# Minibinder substitutions against a Sphingomonas DNA repair methyltransferase

Target, methylated-DNA--[protein]-cysteine S-methyltransferase from an unclassified Sphingomonas (possibly one domain): MYARDWGVVTTPIGSIRIEGDDRTIHRINVLREREESRRPDRPAVLAAAEQLESWFEGELKAFDLALNPPGTPRGLVLRDGLIAVGYGETISYGGLSERLGSSARAIGQLCARNLFPIVVPCHRVLGTGNIGHYSAGDGVSTKQWLLDHERRHGGKA

Starting binder, 90 residues: QPPRVKTGSMKYPNGSEAYFLITENSIQIFIRLRSNGEERARVYLRTNKEETEIRISLPPDKPITKEEIELLNRIASEAKKAAEELEKSQ

Structure prediction before any mutation:
């Protein structure tokens, strides 16, 4: 039923590959190697490409995309809670776990398994007194770039 | 159950296209204006209850013509109407 599609967007942190179908996106990858840009054809993937470009320009502050749902209702609650951490804001693993009725370990797993970096903003989740871990792109340096970007473009200043 | 998402497209004889994505949150419209096998403009429009975002990409080296602007406006109007009709359908 659903035709698969993909795109590659060139960004300051490298090439970002977006995979999906007619209706949802399935995965976003911040690539270590440069890939040739490719404009997708399917609307859900097109929306992600457009919004990522707008985000990197500092214009978009919140994503409005159709993401493939997680496998469980609890996974959806946790992902939605992470998405609710706003642009330019940060929270600790413990703080988010308290907000969501979870554990810091579960929040760490949520971040480590995040299929949608940037869009699901695990870069906004920090260790207490430290930046924490990051698995997308070039790891912690990518996370720092994303945080710095949001600080520079936060509309409140 | 997965969220309900509606999609559609419109294609024009000159190769121009419009695509749309409708979710419970917004209507998103993507227009690719083409002429003589060349992409002349792209428009992204996202509308929800609170705001409308518009992004326009034009070629840097070749000015868009008045005729191309008029065609783009017509495509945008038709795509918006089609997306709104699809949003209301079963």
């Amino acid at each position: 039923m659903y035709a698969r599609d993909w795109g590659v967007v060139t960004t300051p942190i490298g090439s970002i590959r977006i995979e999906g179908d007619d209706r949802t996106i399935h995965r976003i990858n911040v690539l270590r190697e440069r890939e040739e840009s490719r404009r997708p054809d399917r609307p859900a993937v097109l929306a992600a490409a457009e919004q990522l470009e707008s985000w990197f320009e500092g214009e978009l502050k919140a994503f409005d995309l159709a993401l493939n749902p997680p496998g469980t209702p609890r996974g959806l609650v946790l992902r939605d809670g992470l998405i609710a951490v706003g642009y330019g804001e940060t929270i600790s693993y413990g703080g988010l776990s308290e907000r969501l009725g979870s554990s810091a370990r579960a929040i760490g797993q949520l971040c480590a398994r995040n299929l949608f970096p940037i869009v699901v903003p695990c870069h906004r989740v920090l260790g207490t007194g430290n930046i924490g871990h990051y698995s997308a792109g070039d790891g912690v340096s990518t996370k720092q770039w994303l945080l710095d970007h949001e600080r520079r473009h936060g509309g409140k200043a | 159950q997965p969220p309900r998402v509606k999609t559609g497209s419109m294609k024009y004889p000159n190769g121009s296209e419009a695509y749309f994505l409708i979710t419970e949150n917004s209507i998103q419209i993507f227009i690719r204006l083409r002429s003589n096998g060349e992409e002349r403009a792209r428009v992204y429009l996202r509308t929800n209850k609170e705001e409308t975002e518009i992004r326009i990409s034009l070629p840097p080296d070749k000015p868009i013509t008045k005729e191309e602007i008029e065609l783009l406006n017509r495509i945008a109007s038709e795509a918006k109407k089609a997306a709104e009709e699809l949003e209301k359908s079963q």

The site centres on a target helix carrying Pro43, Leu46 and Ala47, followed by the polar Glu50, Gln51, Glu53, Ser54 and Glu57. Nearby target loops supply Arg23, Arg39, Asp41 and Asp64. The binder meets this surface mainly with its β-strands.

All structures, and all verdicts on whether binding improves, worsens or holds, come from computation rather than measurement. Each step makes substitutions in the binder's parent sequence, the best design so far, and is compared with it.

## 1. Positions 20 and 32

With p.Phe20Tyr/p.Arg32Ile, predicted affinity rises, and the variant becomes the parent sequence. Both positions lie on strands. Phe20 only grazes target Pro43, Arg32 forms a salt bridge with target Asp41, and neither replacement keeps a steady contact.

Elsewhere, binder Asn48 gains a hydrogen bond to target Asp64 as binder Ser26 loses one, and binder Arg46 settles against target Gln51. These shifts may contribute, but neither substitution can be credited alone.

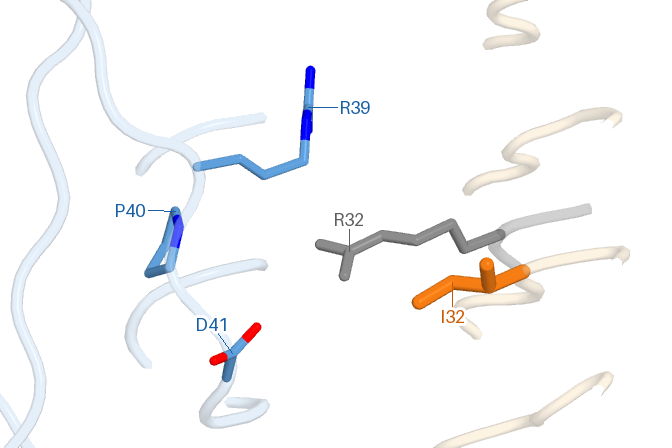
The p.Arg32Ile substitution near target Arg39, Pro40 and Asp41, with the old side chain gray, the new one orange and target residues blue. Only one of the repeated predictions is pictured each time, with dashes for its possible hydrogen bonds; the text counts only contacts that most of the models share.

## 2. Position 44

The modelled interaction gets much weaker with p.Tyr44Phe, which is discarded. On strand 4, Tyr44 lies against target Glu50 and hydrogen-bonds to target Gln51. Phenylalanine touches both but lacks the hydroxyl for that bond, suggesting that this polar stretch of helix needs more than a ring.

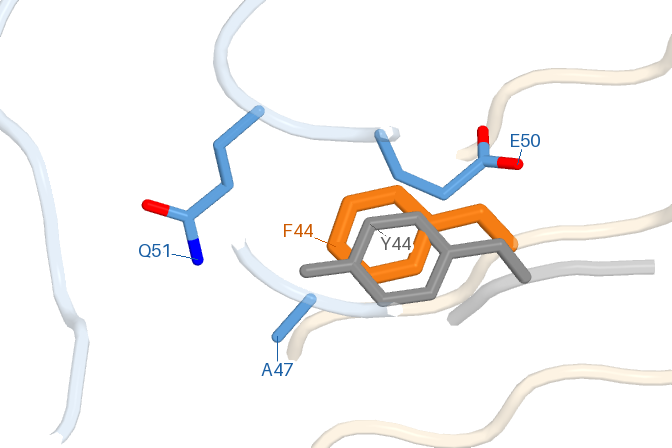
Binder p.Tyr44Phe beside target Ala47, Glu50 and Gln51.

## 3. Positions 25 and 42

After p.Asn25Gly/p.Arg42Tyr, predicted affinity falls sharply, and the parent sequence stays. The variant cannot be placed reliably on the target. In the parent, loop residue Asn25 brushes target Asp64, while Arg42 on strand 4 rests against target Arg39 despite their like charges. Lost packing or a looser glycine loop could outweigh any relief from repulsion.

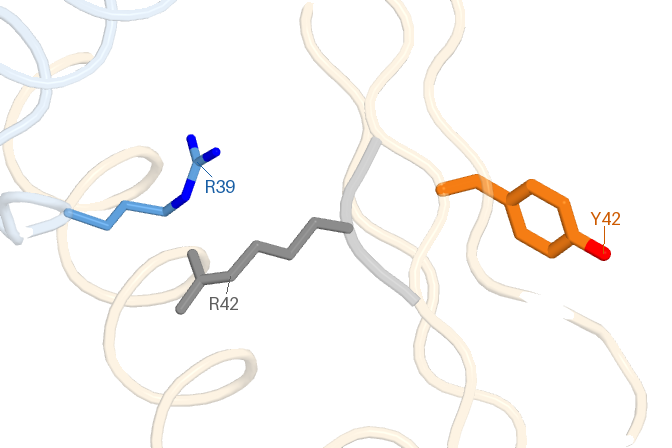
Binder p.Arg42Tyr near target Arg39, with the variant laid onto the parent's pose.

## 4. Positions 44 and 53

The pair p.Tyr44Asp/p.Glu53Asp greatly weakens the modelled interaction and is dropped. No dependable binding position emerges. Aspartate at 44 replaces the ring with a negative charge near target Glu50. Shortening Glu53, on strand 5, may also cost its hydrogen bond to target Ser54.

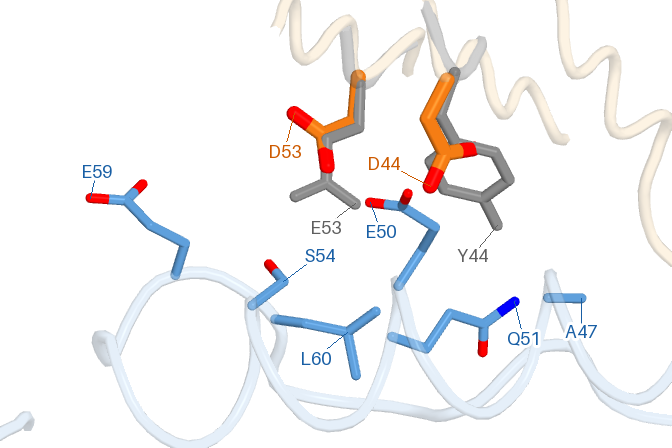
Binder p.Tyr44Asp/p.Glu53Asp laid onto the parent's pose, near target Glu50, Gln51 and Ser54.

## 5. Positions 46 and 53

Predicted affinity falls steeply with p.Arg46Phe/p.Glu53His, so the parent sequence is retained. The variant's placement is uncertain. Arg46, on strand 4, lies against target Gln51 and forms a salt bridge with target Asp64, which phenylalanine cannot do. Histidine may also disturb the bond from binder position 53 to target Ser54.

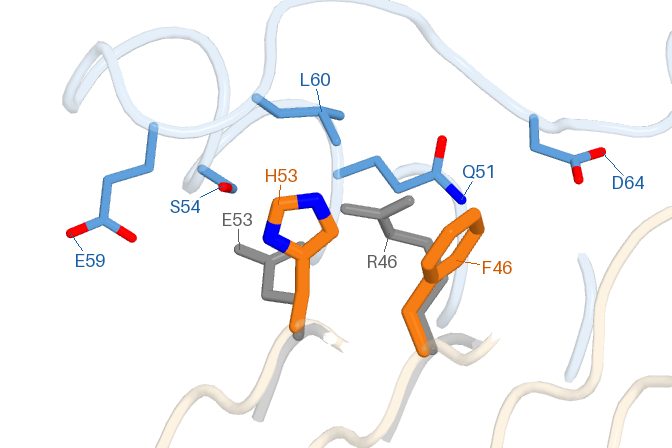
Binder p.Arg46Phe/p.Glu53His with target Gln51, Ser54 and Asp64.

## 6. Position 59

With p.Pro59Arg the modelled interaction gets weaker, and the substitution is not kept. Neither side chain at this loop position steadily touches the target, so contacts do not explain the result. Proline may help hold the loop's shape.

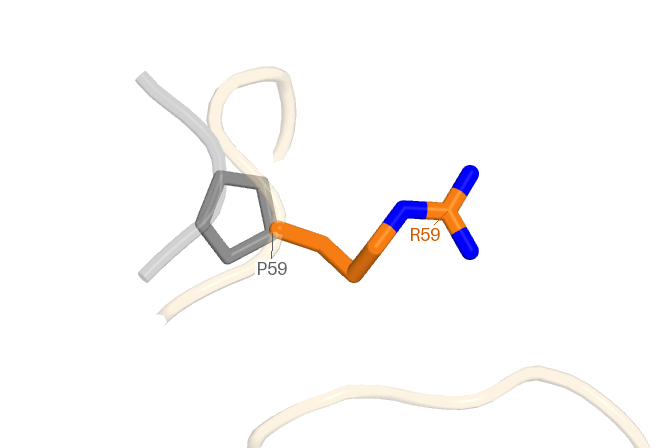
Binder p.Pro59Arg, with no target residue close enough to draw.

## 7. Position 46

On its own, p.Arg46Met causes a large fall in predicted affinity and is rejected. The complex no longer has a well-defined arrangement. Methionine is long and flexible like arginine but uncharged, which points to the salt bridge with target Asp64 as an anchor.

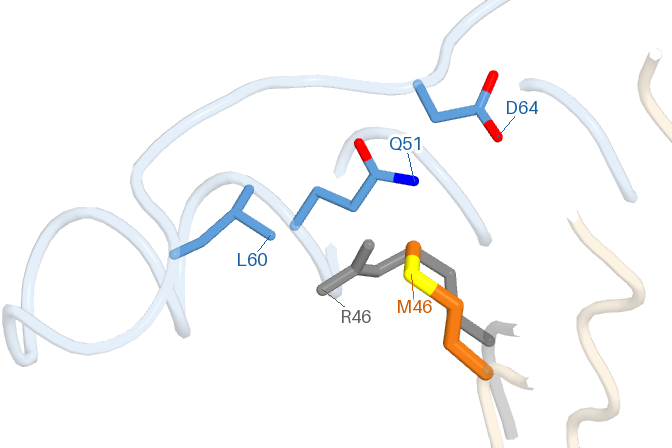
Binder p.Arg46Met beside target Gln51, Leu60 and Asp64.

## 8. Positions 30 and 46

The modelled interaction is far weaker for p.Phe30Met/p.Arg46Asp, leaving the parent sequence in place. How the variant would dock is unclear. Phe30, on strand 3, covers the hydrophobic patch of target Pro43, Leu46 and Ala47, and methionine lacks its flat face. Aspartate at 46 would meet target Asp64 with a like charge, which could suffice to explain the loss.

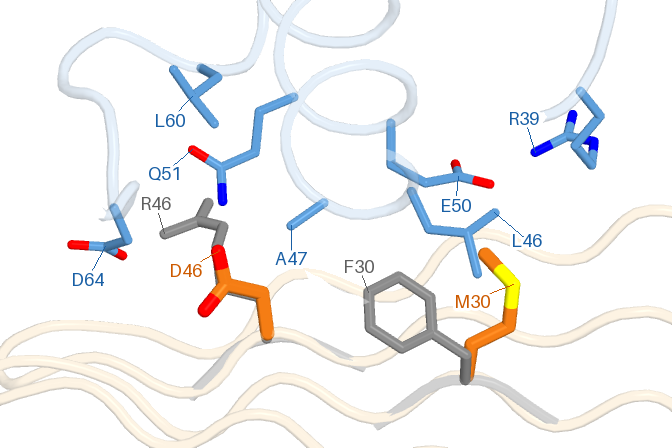
Binder p.Phe30Met/p.Arg46Asp laid onto the parent's pose, near target Leu46, Ala47, Gln51 and Asp64.

## 9. Positions 5 and 30

For p.Val5Asp/p.Phe30Leu, predicted affinity falls a long way, and neither substitution is carried forward. The model finds no trustworthy fit. Loop residue Val5 leans on target Arg23 and hydrogen-bonds to it through the binder backbone. Aspartate could in principle pair with that arginine but gives up nonpolar surface, while leucine at 30 may cover the target's hydrophobic patch less fully. Either could be responsible.

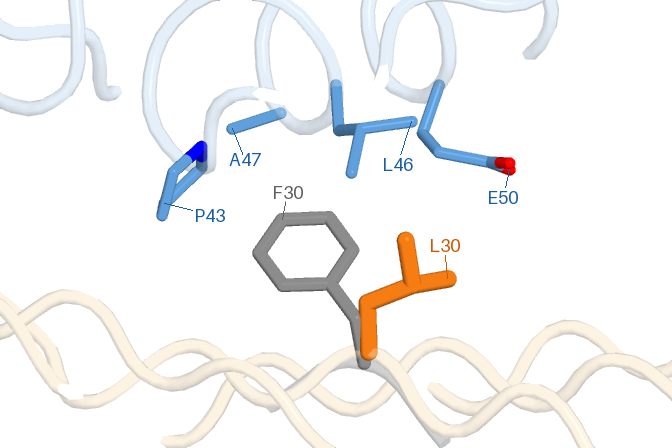
Binder p.Phe30Leu against target Pro43, Leu46, Ala47 and Glu50.

## 10. Positions 46 and 53

Swapping charges through p.Arg46Glu/p.Glu53Arg makes the modelled interaction much weaker, and the variant is set aside. Its position on the target is unresolved. The binder's net charge is unchanged, but target Asp64 would now face an acid, and the binder glutamate bonded to target Ser54 is gone. Where each charge sits appears to matter.

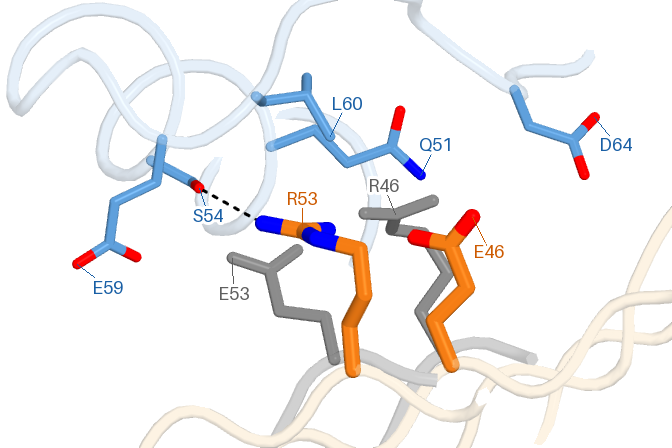
Binder p.Arg46Glu/p.Glu53Arg near target Gln51, Ser54, Glu59 and Asp64.

## 11. Position 7

With p.Thr7Val the modelled interaction gets stronger, giving a new parent sequence. On strand 1, threonine hardly reaches target Asp22 and Arg23, whereas valine packs against both. Exchanging a hydroxyl for a methyl keeps the branched shape and probably suits the nonpolar portions of these charged residues.

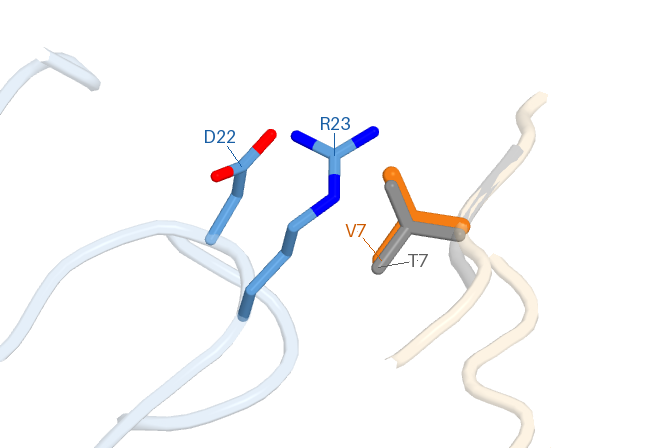
Binder p.Thr7Val beside target Asp22 and Arg23.

## 12. Positions 30 and 42

A large fall in predicted affinity follows p.Phe30Met/p.Arg42Gln, and the pair is dropped. No convincing docked arrangement results. Glutamine removes the like charge beside target Arg39 but may lose packing there, while methionine again takes the ring off target Pro43, Leu46 and Ala47. Their effects cannot be separated.

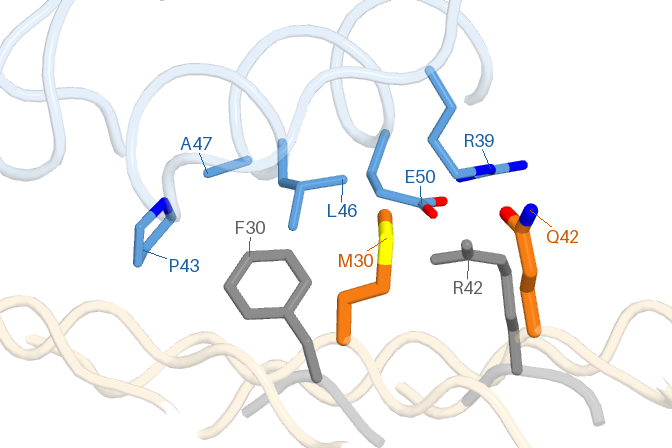
Binder p.Phe30Met/p.Arg42Gln laid onto the parent's pose, near target Arg39, Pro43, Leu46 and Ala47.

## 13. Position 44

Repeated in the parent sequence that carries Val7, p.Tyr44Phe leaves the modelled interaction far weaker and is rejected. The ring stays on target Glu50, but the hydrogen bond to target Gln51 disappears, and binder Asn48 stops packing against target Asp64. The repeat supports a role for the hydroxyl.

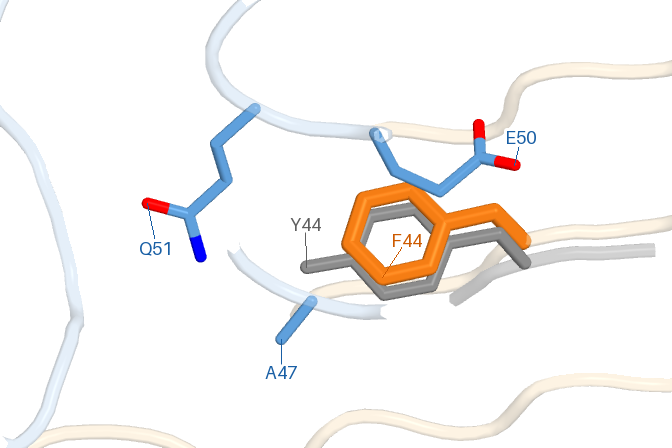
Binder p.Tyr44Phe with target Ala47, Glu50 and Gln51.

## 14. Positions 21 and 48

Predicted affinity falls with p.Leu21Tyr/p.Asn48Thr, so the parent sequence stands. On strand 2, Leu21 touches target Pro43. Tyrosine extends that packing to target Ala44, Ala47 and Leu65 and hydrogen-bonds to the target backbone at Arg23 and Ala66.

However, threonine at 48, on strand 4, loses asparagine's hydrogen bond to target Asp64. Binder Tyr44 also loses its bond to target Gln51, and binder Phe30 leaves target Pro43. The new contacts apparently do not repay these losses.

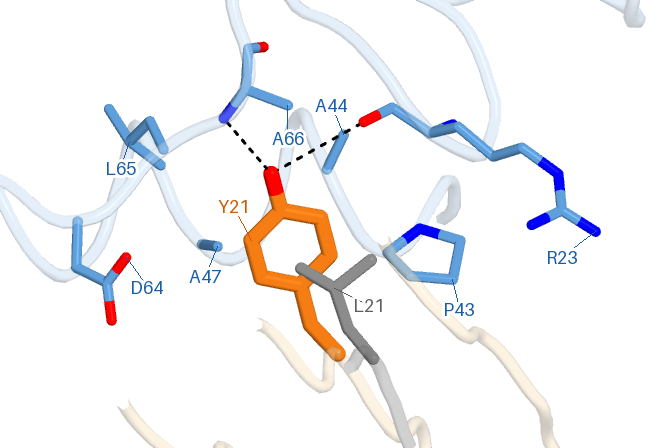
Binder p.Leu21Tyr among target Arg23, Pro43, Ala44, Ala47, Leu65 and Ala66.

## 15. Positions 7 and 44

The combination p.Val7Ala/p.Tyr44Ser weakens the modelled interaction greatly and is not adopted. Alanine keeps contact with target Asp22 but trades target Arg23 for Pro43, and binder Val5 loses its backbone bond to that arginine. Serine only skims target Glu50 and makes no bond to target Gln51, suggesting that a hydroxyl at 44 needs tyrosine's reach.

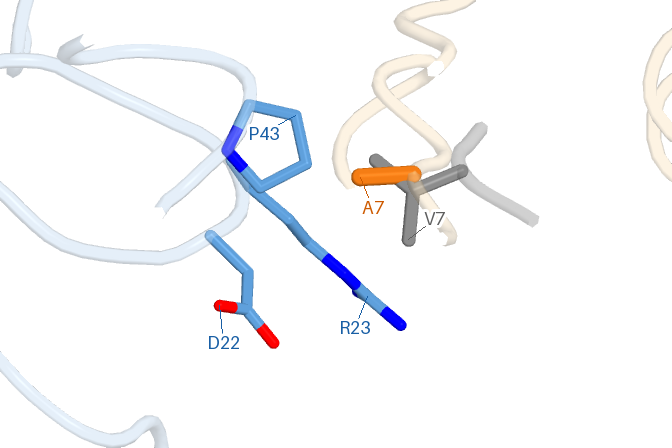
Binder p.Val7Ala near target Asp22, Arg23 and Pro43.

## 16. Position 19

Predicted affinity rises with p.Tyr19Gln, which is kept. On strand 2, tyrosine makes only glancing contact with target Pro43. Glutamine packs against that proline and hydrogen-bonds to the backbone of target Asp41, probably because its slimmer, flexible side chain can bring an amide within reach.

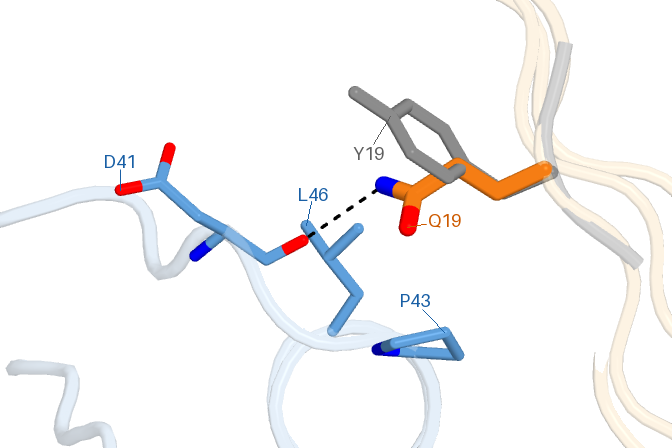
Binder p.Tyr19Gln beside target Asp41, Pro43 and Leu46.

## The best design

Final binder: QPPRVKVGSMKYPNGSEAQYLITENSIQIFIILRSNGEERARVYLRTNKEETEIRISLPPDKPITKEEIELLNRIASEAKKAAEELEKSQ

This design carries p.Thr7Val/p.Tyr19Gln/p.Phe20Tyr/p.Arg32Ile. Its modelled interaction is much stronger than that of the starting binder, and its interface is predicted with confidence.

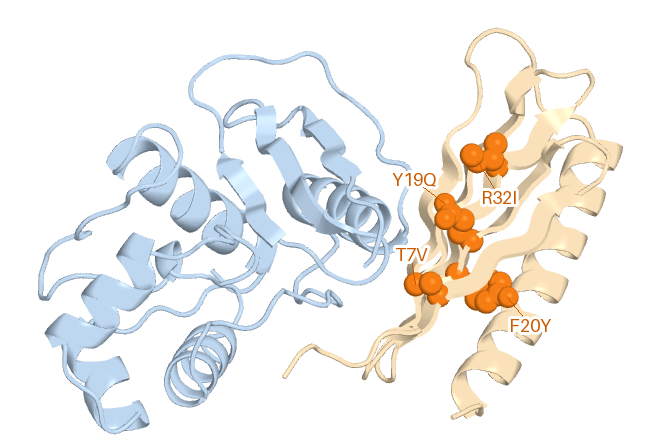
The final complex, with the target pale blue, the binder pale orange and side chains that differ from the start as orange spheres.

## What the target wants

The predictions most clearly favor arginine at binder position 46, pairing with target Asp64, and tyrosine at 44, lying on target Glu50 and bonding to target Gln51. They also favor a branched nonpolar residue at 7, against target Arg23, and glutamine at 19, reaching the backbone of target Asp41.

Binder Phe30 covers the target's hydrophobic patch, with binder Leu21 alongside. Binder Val5, Arg42, Asn48 and Glu53 meet target Arg23, Arg39, Asp64 and Ser54, respectively. All are reasonable to keep, though none was changed alone. Binder Gln28, bonded to target Gln51 and the Asp64 backbone, and binder Arg55, paired with the target helix's glutamates, remain untested.

The predictions argue against neutral or acidic residues at binder position 46, removing the hydroxyl or ring at 44, replacing Pro59 with arginine, and adding contacts at the expense of existing hydrogen bonds.